A minibinder against a blue copper domain protein

The binder covers a surface made of several loops, some strand residues and a helical stretch on a blue (type 1) copper domain-containing protein from Hyphomicrobiales. Methionine, proline and leucine give this surface nonpolar patches, and glutamates add negative charge.

Target sequence: MNSKLAILAIFFTTSAFAAGEHAGSHDEFAVGTPGNASDAARTVEVELTETEDGQMVFKPDSVDVKRGETIRFMLHNTGELEHEFVLGKHEKLMDHKKEMMSQMDMKHDDPNAAFLAPGAKAELVWTFTNSGDFQFACLIPGHFESGMVGALVVTEDTAETN

Starting binder, 64 residues in three helices: QTILEKGLEFFDKAFTAPGELSPEQQKETKNFYDLLSPEEQEEFLKEMAKIKYEYRKKKRKENQ

Structure prediction before any mutation:
Amino acid sequence: MNSKLAILAIFFTTSAFAAGEHAGSHDEFAVGTPGNASDAARTVEVELTETEDGQMVFKPDSVDVKRGETIRFMLHNTGELEHEFVLGKHEKLMDHKKEMMSQMDMKHDDPNAAFLAPGAKAELVWTFTNSGDFQFACLIPGHFESGMVGALVVTEDTAETN
Amino acid sequence: QTILEKGLEFFDKAFTAPGELSPEQQKETKNFYDLLSPEEQEEFLKEMAKIKYEYRKKKRKENQ
């Protein structure tokens, strides 16, 4: 008798669990959310590389964004080393870099990040939902310290400021 | 494999792939690094990254 009810509850629970999968909706970043390429207002091309004297750079190292824009980043590592492109607020990026060094763990597949081997290309599409001063950075040990950071300033939509 | 290659591989593992080192090696590397001042830590990481860059650049040019 109880076996029939347990089987039915399991099937119902499984269906409700599959239909109620919300884990991703709670993992927000202050810098915004993953975007859809079909919504991209524009494409920004970013080169990841080194200078002849061994500094490490993004080109460009500054991007201005309007709040609410979806940007398609087209990333190209033209350098000799592996590099990252990680979007975030400075404090969060520094916490993440420190956590990597402390735990000695590789960073997971985070939606705000791309890892590029020498010669590689990648796409990252992002919707900037909050105004503020953000960054993009390479968090590989020594690369941020060698200059591999860019400014990403998100300003209010002009319609909203009136 | 040269001694420089082995040294760079060790430091890469210590800071990017710790599971490839023994627990004792991981602990020793972290103890060394944690004894450095913040300024010394920054300089150490910059110098290791620069050495790796110069090595990769040299090897690429030797293969041209």

Every structure here, and every rise or fall in binding, is a computed prediction that no measurement has confirmed.

At the start, the binder's third helix does most of the touching. Its E42 and K46 lie against target E145, L45 against target M101 and P141, and A49 against target G142. Binder Y53 nestles among target E50, G54, E80 and L81 and hydrogen bonds to the backbone of target T51. Binder K52 and R56 form salt bridges with target E82, as R60 does with target E80. From the other helices, F15, T16, P18 and Y33 together cover target M101, M104 and P141. This design is the first running best, and each mutant is made from the running best and compared with it.

With K50E+K52V, computed binding goes down. In the third helix, K50 grazes target D53 and M56, while its glutamate replacement finds no lasting partner. K52 rests on target L81 and pairs with target E82; the short, uncharged valine only brushes L81. The binder also shifts on the surface. Losing positive charge near acidic residues may contribute, but neither change is tested alone.

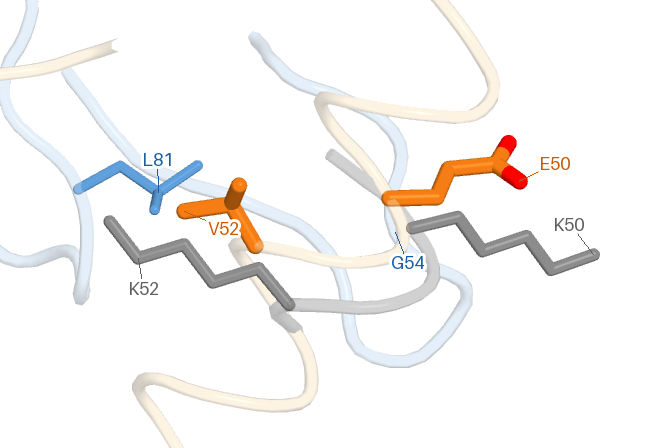
K50E+K52V near target G54 and L81, with the old binder laid onto the new pose, old side chains in gray, new ones in orange and target residues in blue. Only one of the repeated predictions is pictured each time, with dashes for its possible hydrogen bonds; some don't hold up in repeat predictions, and the text doesn't count them.

Y33W+K52I lowers computed binding. Tryptophan at 33, in the second helix, lies on target M101 as tyrosine does. Isoleucine at 52 gives up the salt bridge to target E82 and scarcely reaches L81. The binder moves, bringing R56 against target E80 and letting K57 hydrogen bond to the backbone of target E52, but these gains apparently do not compensate.

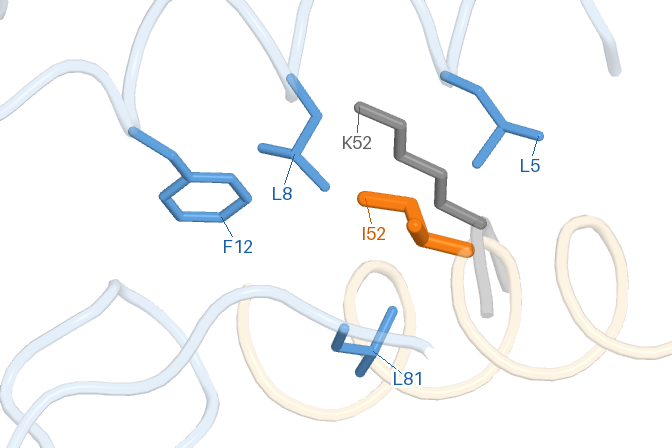
K52I with target L5, L8, F12 and L81, the old binder laid onto the new pose.

With Q26K, computed binding goes up, and this mutant becomes the running best. Glutamine and lysine at this second-helix position both just graze target M104. Elsewhere, binder F15 leaves target P141, and binder K52 loses its salt bridge to target E82. The contacts do not explain the gain, though extra positive charge might suit an acidic surface.

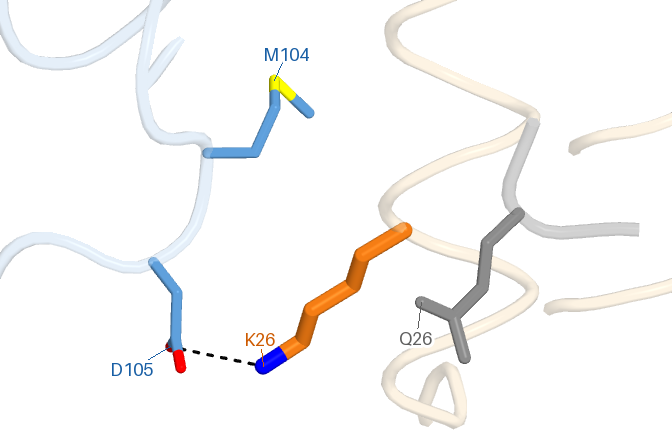
Q26K beside target M104 and D105, the old binder laid onto the new pose.

K46R+R60K leaves computed binding about level and is not kept. Both third-helix changes exchange one long, positive side chain for another. Arginine at 46 still lies along target E145, and lysine at 60 retains both the packing and the salt bridge with target E80, which probably explains the similar result.

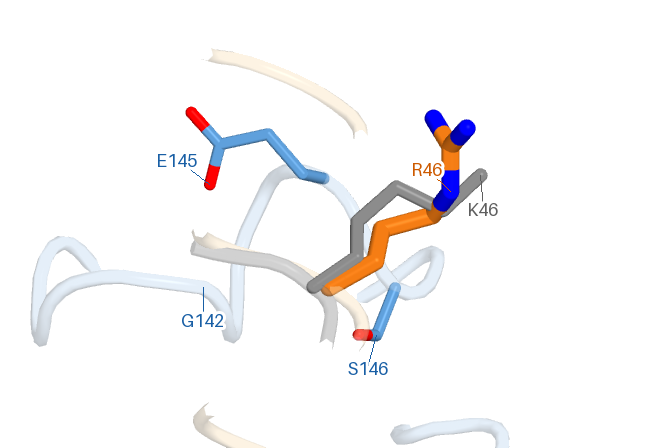
K46R beside target G142, E145 and S146.

For K30N+L45N+R56E+K57I, computed binding goes down sharply. Binder position 30 lets go of target S102 and M104, and position 45 keeps target P141 but loses M101. Glutamate at 56 only skims target E80 and L81, without arginine's hydrogen bond to the E80 backbone or its salt bridge to target E82. Position 57 trades a salt bridge with target E52 for packing against E80. Nonpolar contact and charge pairing suffer together, so no single change can be blamed.

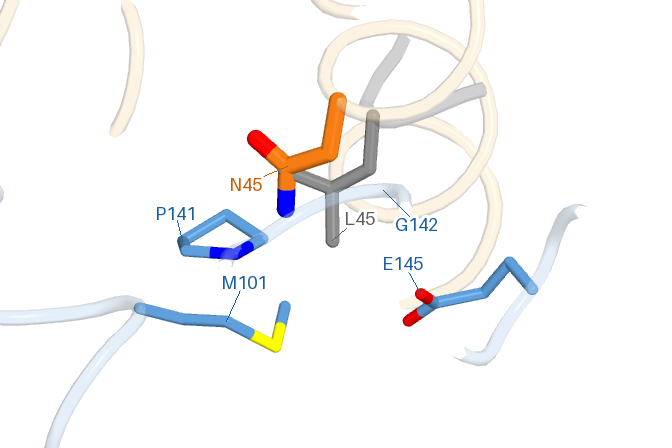
L45N among target M101, P141, G142 and E145.

Computed binding falls with Y33F+R60N. Phenylalanine keeps the contact with target M101, while asparagine offers target E80 a hydrogen bond in place of arginine's packing and salt bridge. The binder settles differently, with F15 back on target P141 and K52 paired again with target E82. The lost charge at 60 is a plausible cause, although the missing tyrosine hydroxyl could also matter.

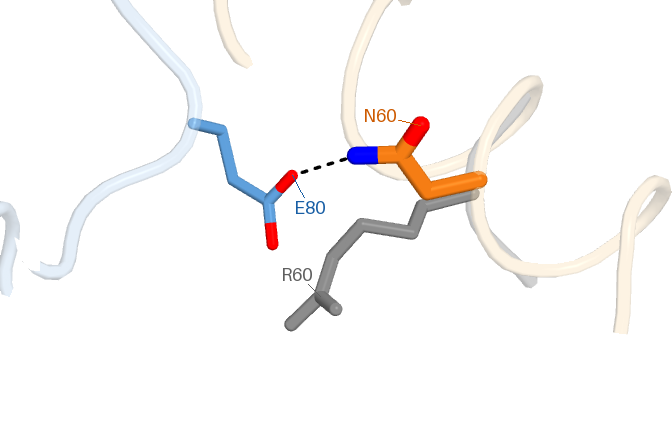
R60N beside target E80.

The mutant L4K+F11I+Q25H+K30I sends computed binding down. Binder positions 4 and 11 in the first helix and 25 in the second have no stable target contact before or after. K30 lies against target S102 and M104, whereas I30, in a shifted pose, only brushes target M101 and S102. Changes away from the interface might alter how the binder's helices fit together.

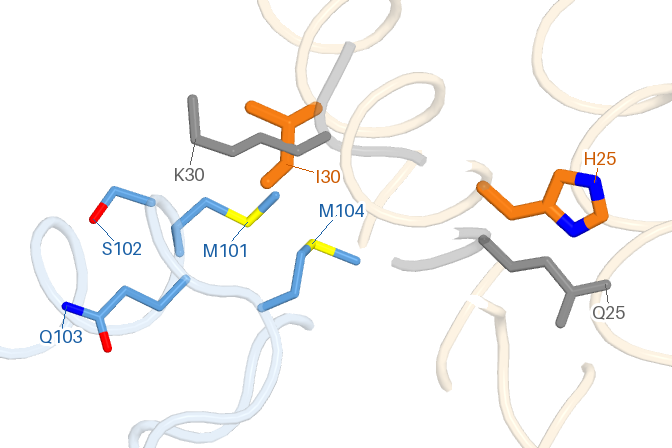
Q25H+K30I with target M101, S102, Q103 and M104.

The mutant K30I+S37N sends computed binding up and becomes the running best. This time I30 sits against target S102, Q103 and M104, and binder L21 and M48 also close in on M104. Position 37, in a binder loop, stays off the target. A better nonpolar enclosure of the methionine is a reasonable explanation, but K30I also appears in the previous mutant, so its value may depend on the changes accompanying it.

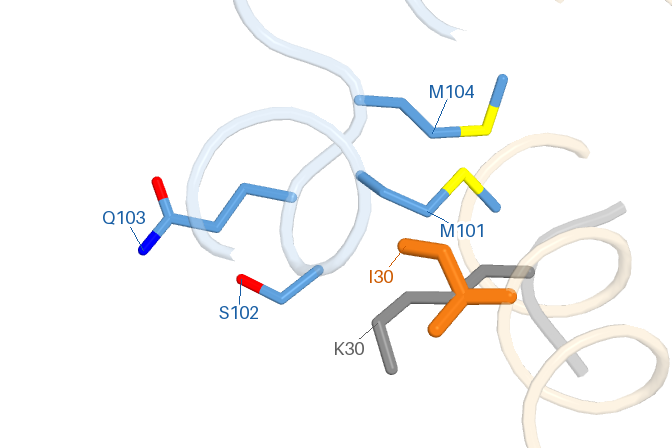
K30I with target M101, S102, Q103 and M104.

Computed binding hardly moves with E28Q+E42V, and the running best stands. Second-helix position 28 has no lasting target contact in either form. Valine at 42 touches target E145 as glutamate does. Removing a negative charge beside another might be expected to help, but no benefit shows here.

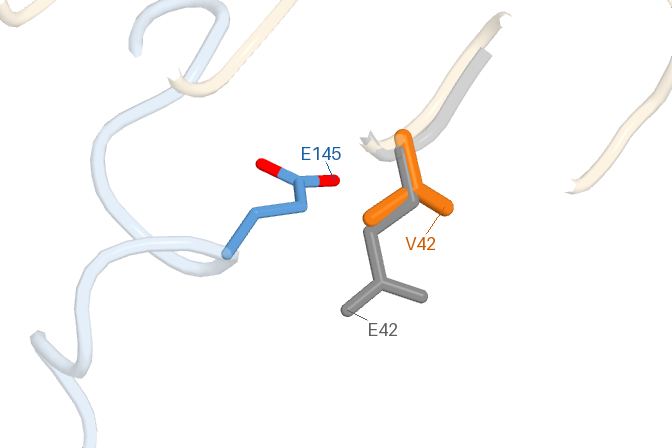
E42V beside target E145.

With Y33W+L45Y+M48W+R56H, computed binding goes down steeply. In the running best, Y33, L45 and M48 together cover target M101, M104, P141 and E145, while R56 engages target E80, L81 and E82. The mutant cannot be placed reliably on the target, so its contacts are unknown. Three larger aromatic side chains may overcrowd the methionine patch, and histidine lacks arginine's reach and dependable charge.

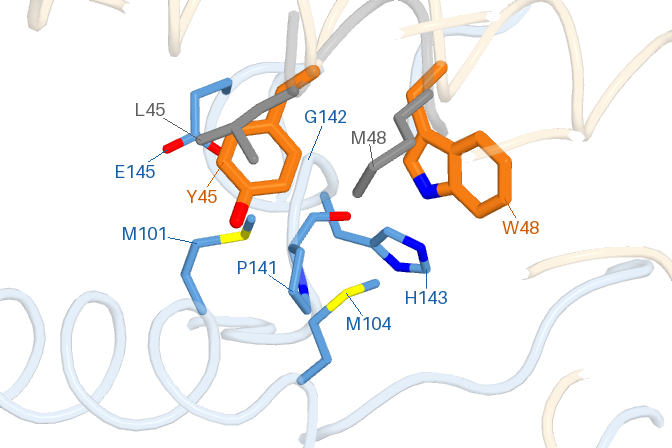
L45Y+M48W laid onto the earlier design's pose, near target M101, M104, P141 and E145.

K46N brings computed binding far down. Lysine lies along target E145, whereas asparagine hydrogen bonds to that residue's backbone and loses the packing. Because this change comes alone, the loss belongs to position 46. Given that arginine is tolerated there, the likely need is length, positive charge or both, and a new hydrogen bond appears to be a poor substitute.

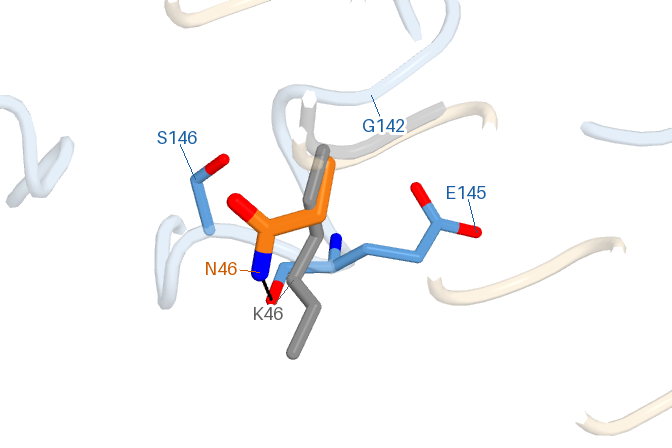
K46N beside target G142, E145 and S146.

Computed binding drops a long way with K26M+I30W+K46Q+Y53I. Binder K26, by now resting on target M104, becomes a methionine that grazes Q103. Position 30 moves from target S102, Q103 and M104 to M101 and P141, and binder L21, T29 and M48 lose M104 too. Glutamine at 46 touches target E145 and hydrogen bonds to its backbone, but carries no charge. Isoleucine at 53 meets target E50, M56 and L81, giving up G54, E80 and the hydrogen bond to T51. Binder K52 and K57 gain contact with target L81 and E80, respectively. Uncovering M104, neutralizing position 46 and removing the tyrosine could each contribute.

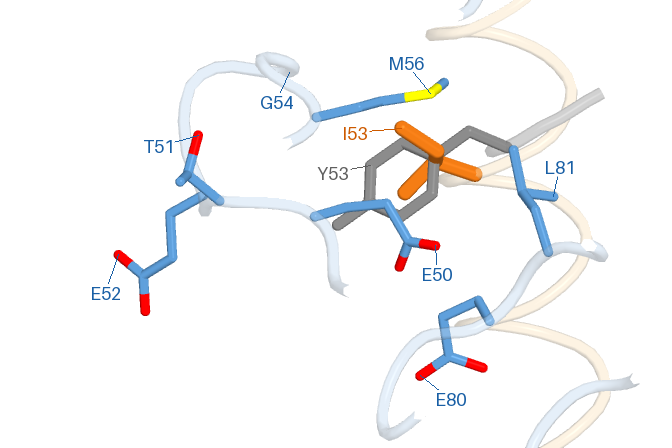
Y53I among target E50, T51, G54, M56, E80 and L81.

E42V+K59Q makes little difference to computed binding and is set aside. Valine again preserves the contact with target E145, and position 59, late in the third helix, has no regular target partner either way. Binder R56 loses its hydrogen bond to the backbone of target E80, which suggests that this bond is dispensable.

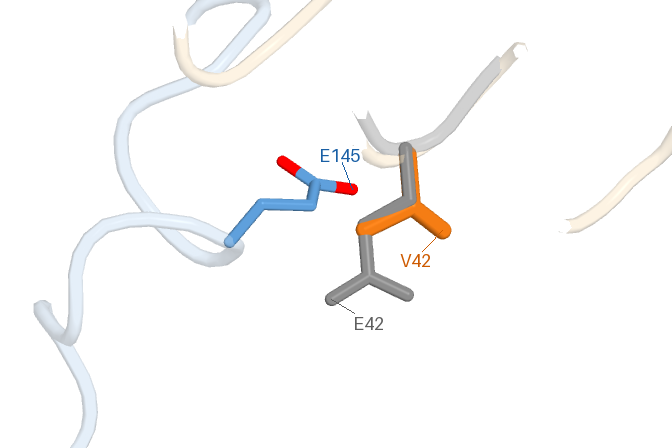
E42V next to target E145.

After K52E, computed binding is essentially unchanged, so the running best stays. The lysine now only skims target L81 and I140, while glutamate settles against L81. Binder M48 loses target M104, and R56 loses its packing and hydrogen bond with target E80. The tolerated charge reversal suggests that this design needs no positive charge at 52, and cautions against blaming the earlier valine and isoleucine results on charge alone.

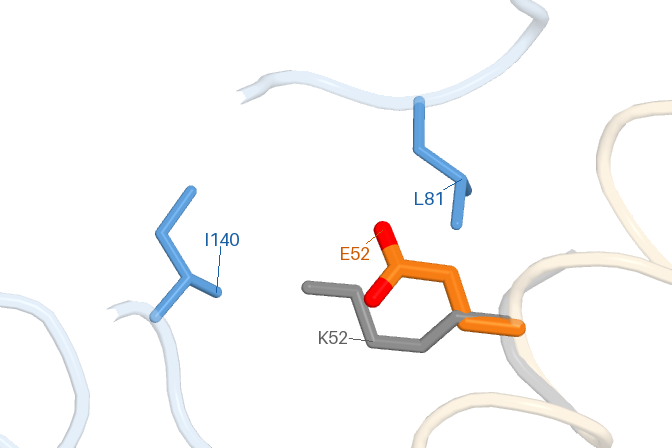
K52E beside target L81 and I140.

With D34N, computed binding holds about steady, and the change is not carried forward. Neither aspartate nor asparagine at this second-helix position keeps in contact with the target. Simply making the binder less negative does not seem to be enough.

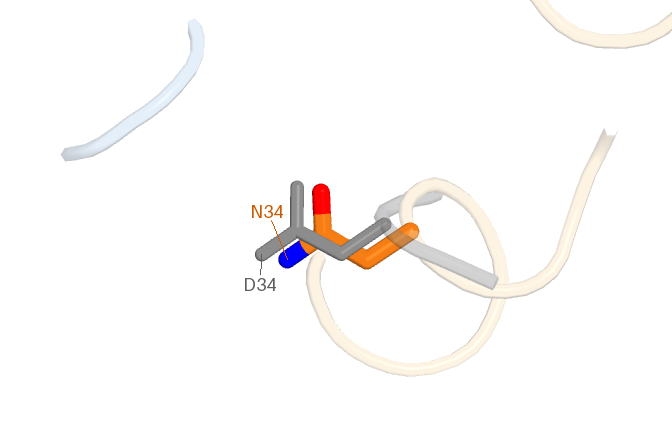
D34N, with no target residue close enough to be drawn.

For F11I+P18E+E47Q+K52E, computed binding goes up, making this the running best. Binder positions 11 and 18 in the first helix and 47 in the third have no persistent target contact before or after. Glutamate at 52 again rests on target L81, where lysine only skims L81 and I140. Binder L21 leaves target M104, L45 leaves target P141, and R56 loses its hydrogen bond to target E80. Since K52E alone is neutral, the gain probably involves the other changes, but the contacts do not reveal how.

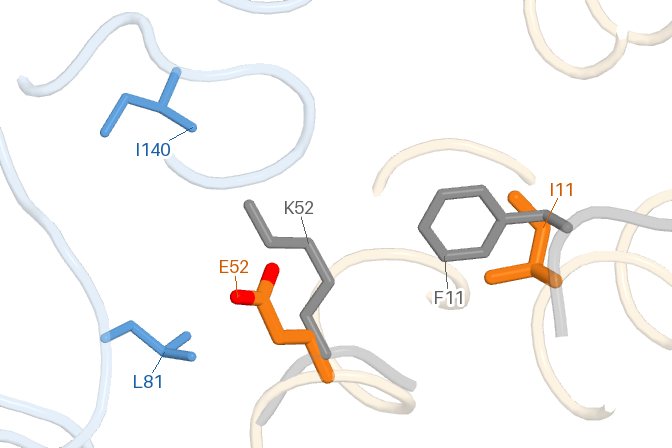
F11I+K52E with target L81 and I140.

M48I+R60K takes computed binding down. Binder M48 spans target M104 and P141, and the shorter, branched isoleucine holds neither. Lysine at 60 preserves the packing and salt bridge with target E80. As R60K also appears in an earlier neutral mutant, the loss of methionine's flexible reach is the likelier cause.

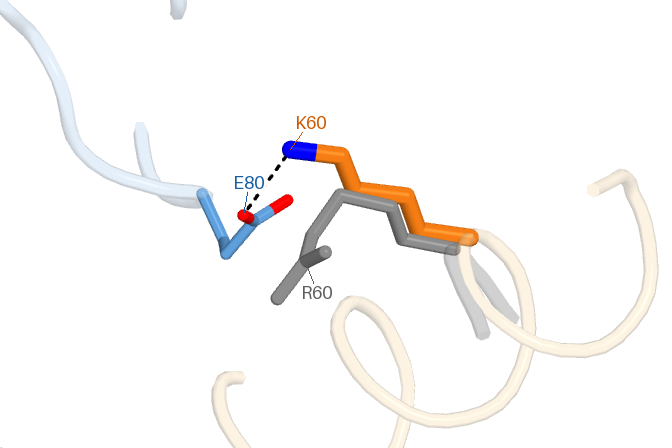
R60K beside target E80.

The best design overall is therefore F11I+P18E+Q26K+K30I+S37N+E47Q+K52E, whose computed binding is far above that of the start and whose interface is predicted with confidence.

Final sequence: QTILEKGLEFIDKAFTAEGELSPEQKKETINFYDLLNPEEQEEFLKQMAKIEYEYRKKKRKENQ

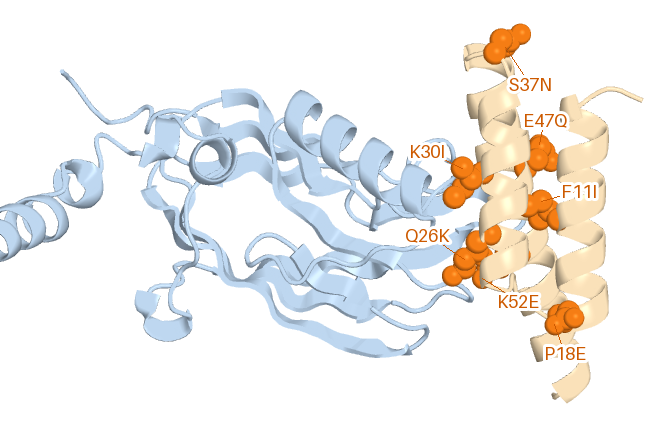
The whole final complex, with the target in pale blue, the binder in pale orange and side chains that differ from the start as orange spheres.

The predictions favor a binder that wraps the target's M101 and M104. In the final model, binder K26, T29, I30 and M48 surround M104, with K26 also forming a salt bridge to target D105 and M48 reaching target P141. Binder Y33 and L45 cover M101. The favored combination here is lysine at 26, tyrosine at 33, medium-sized nonpolar side chains at 30 and 45, and flexible methionine at 48.

Along the third helix, the clearest preference is for a long, positive side chain at 46 against target E145. Small A49 fits against target M56 and G142, and Y53 supplies both a broad ring and a hydrogen bond to the backbone of target T51. The predictions also favor keeping arginine at 56 by target L81, and arginine or perhaps lysine at 60 to pair with target E80. Binder position 42 accepts valine, and 52 accepts glutamate.

The predictions argue most directly against asparagine at binder position 46. With less certainty, because these changes come in groups, they also argue against crowding the methionine patch with larger aromatics, putting asparagine at 30 or 45, placing branched side chains such as isoleucine at 48, 52 or 53, and removing the positive charge at 56 or 60.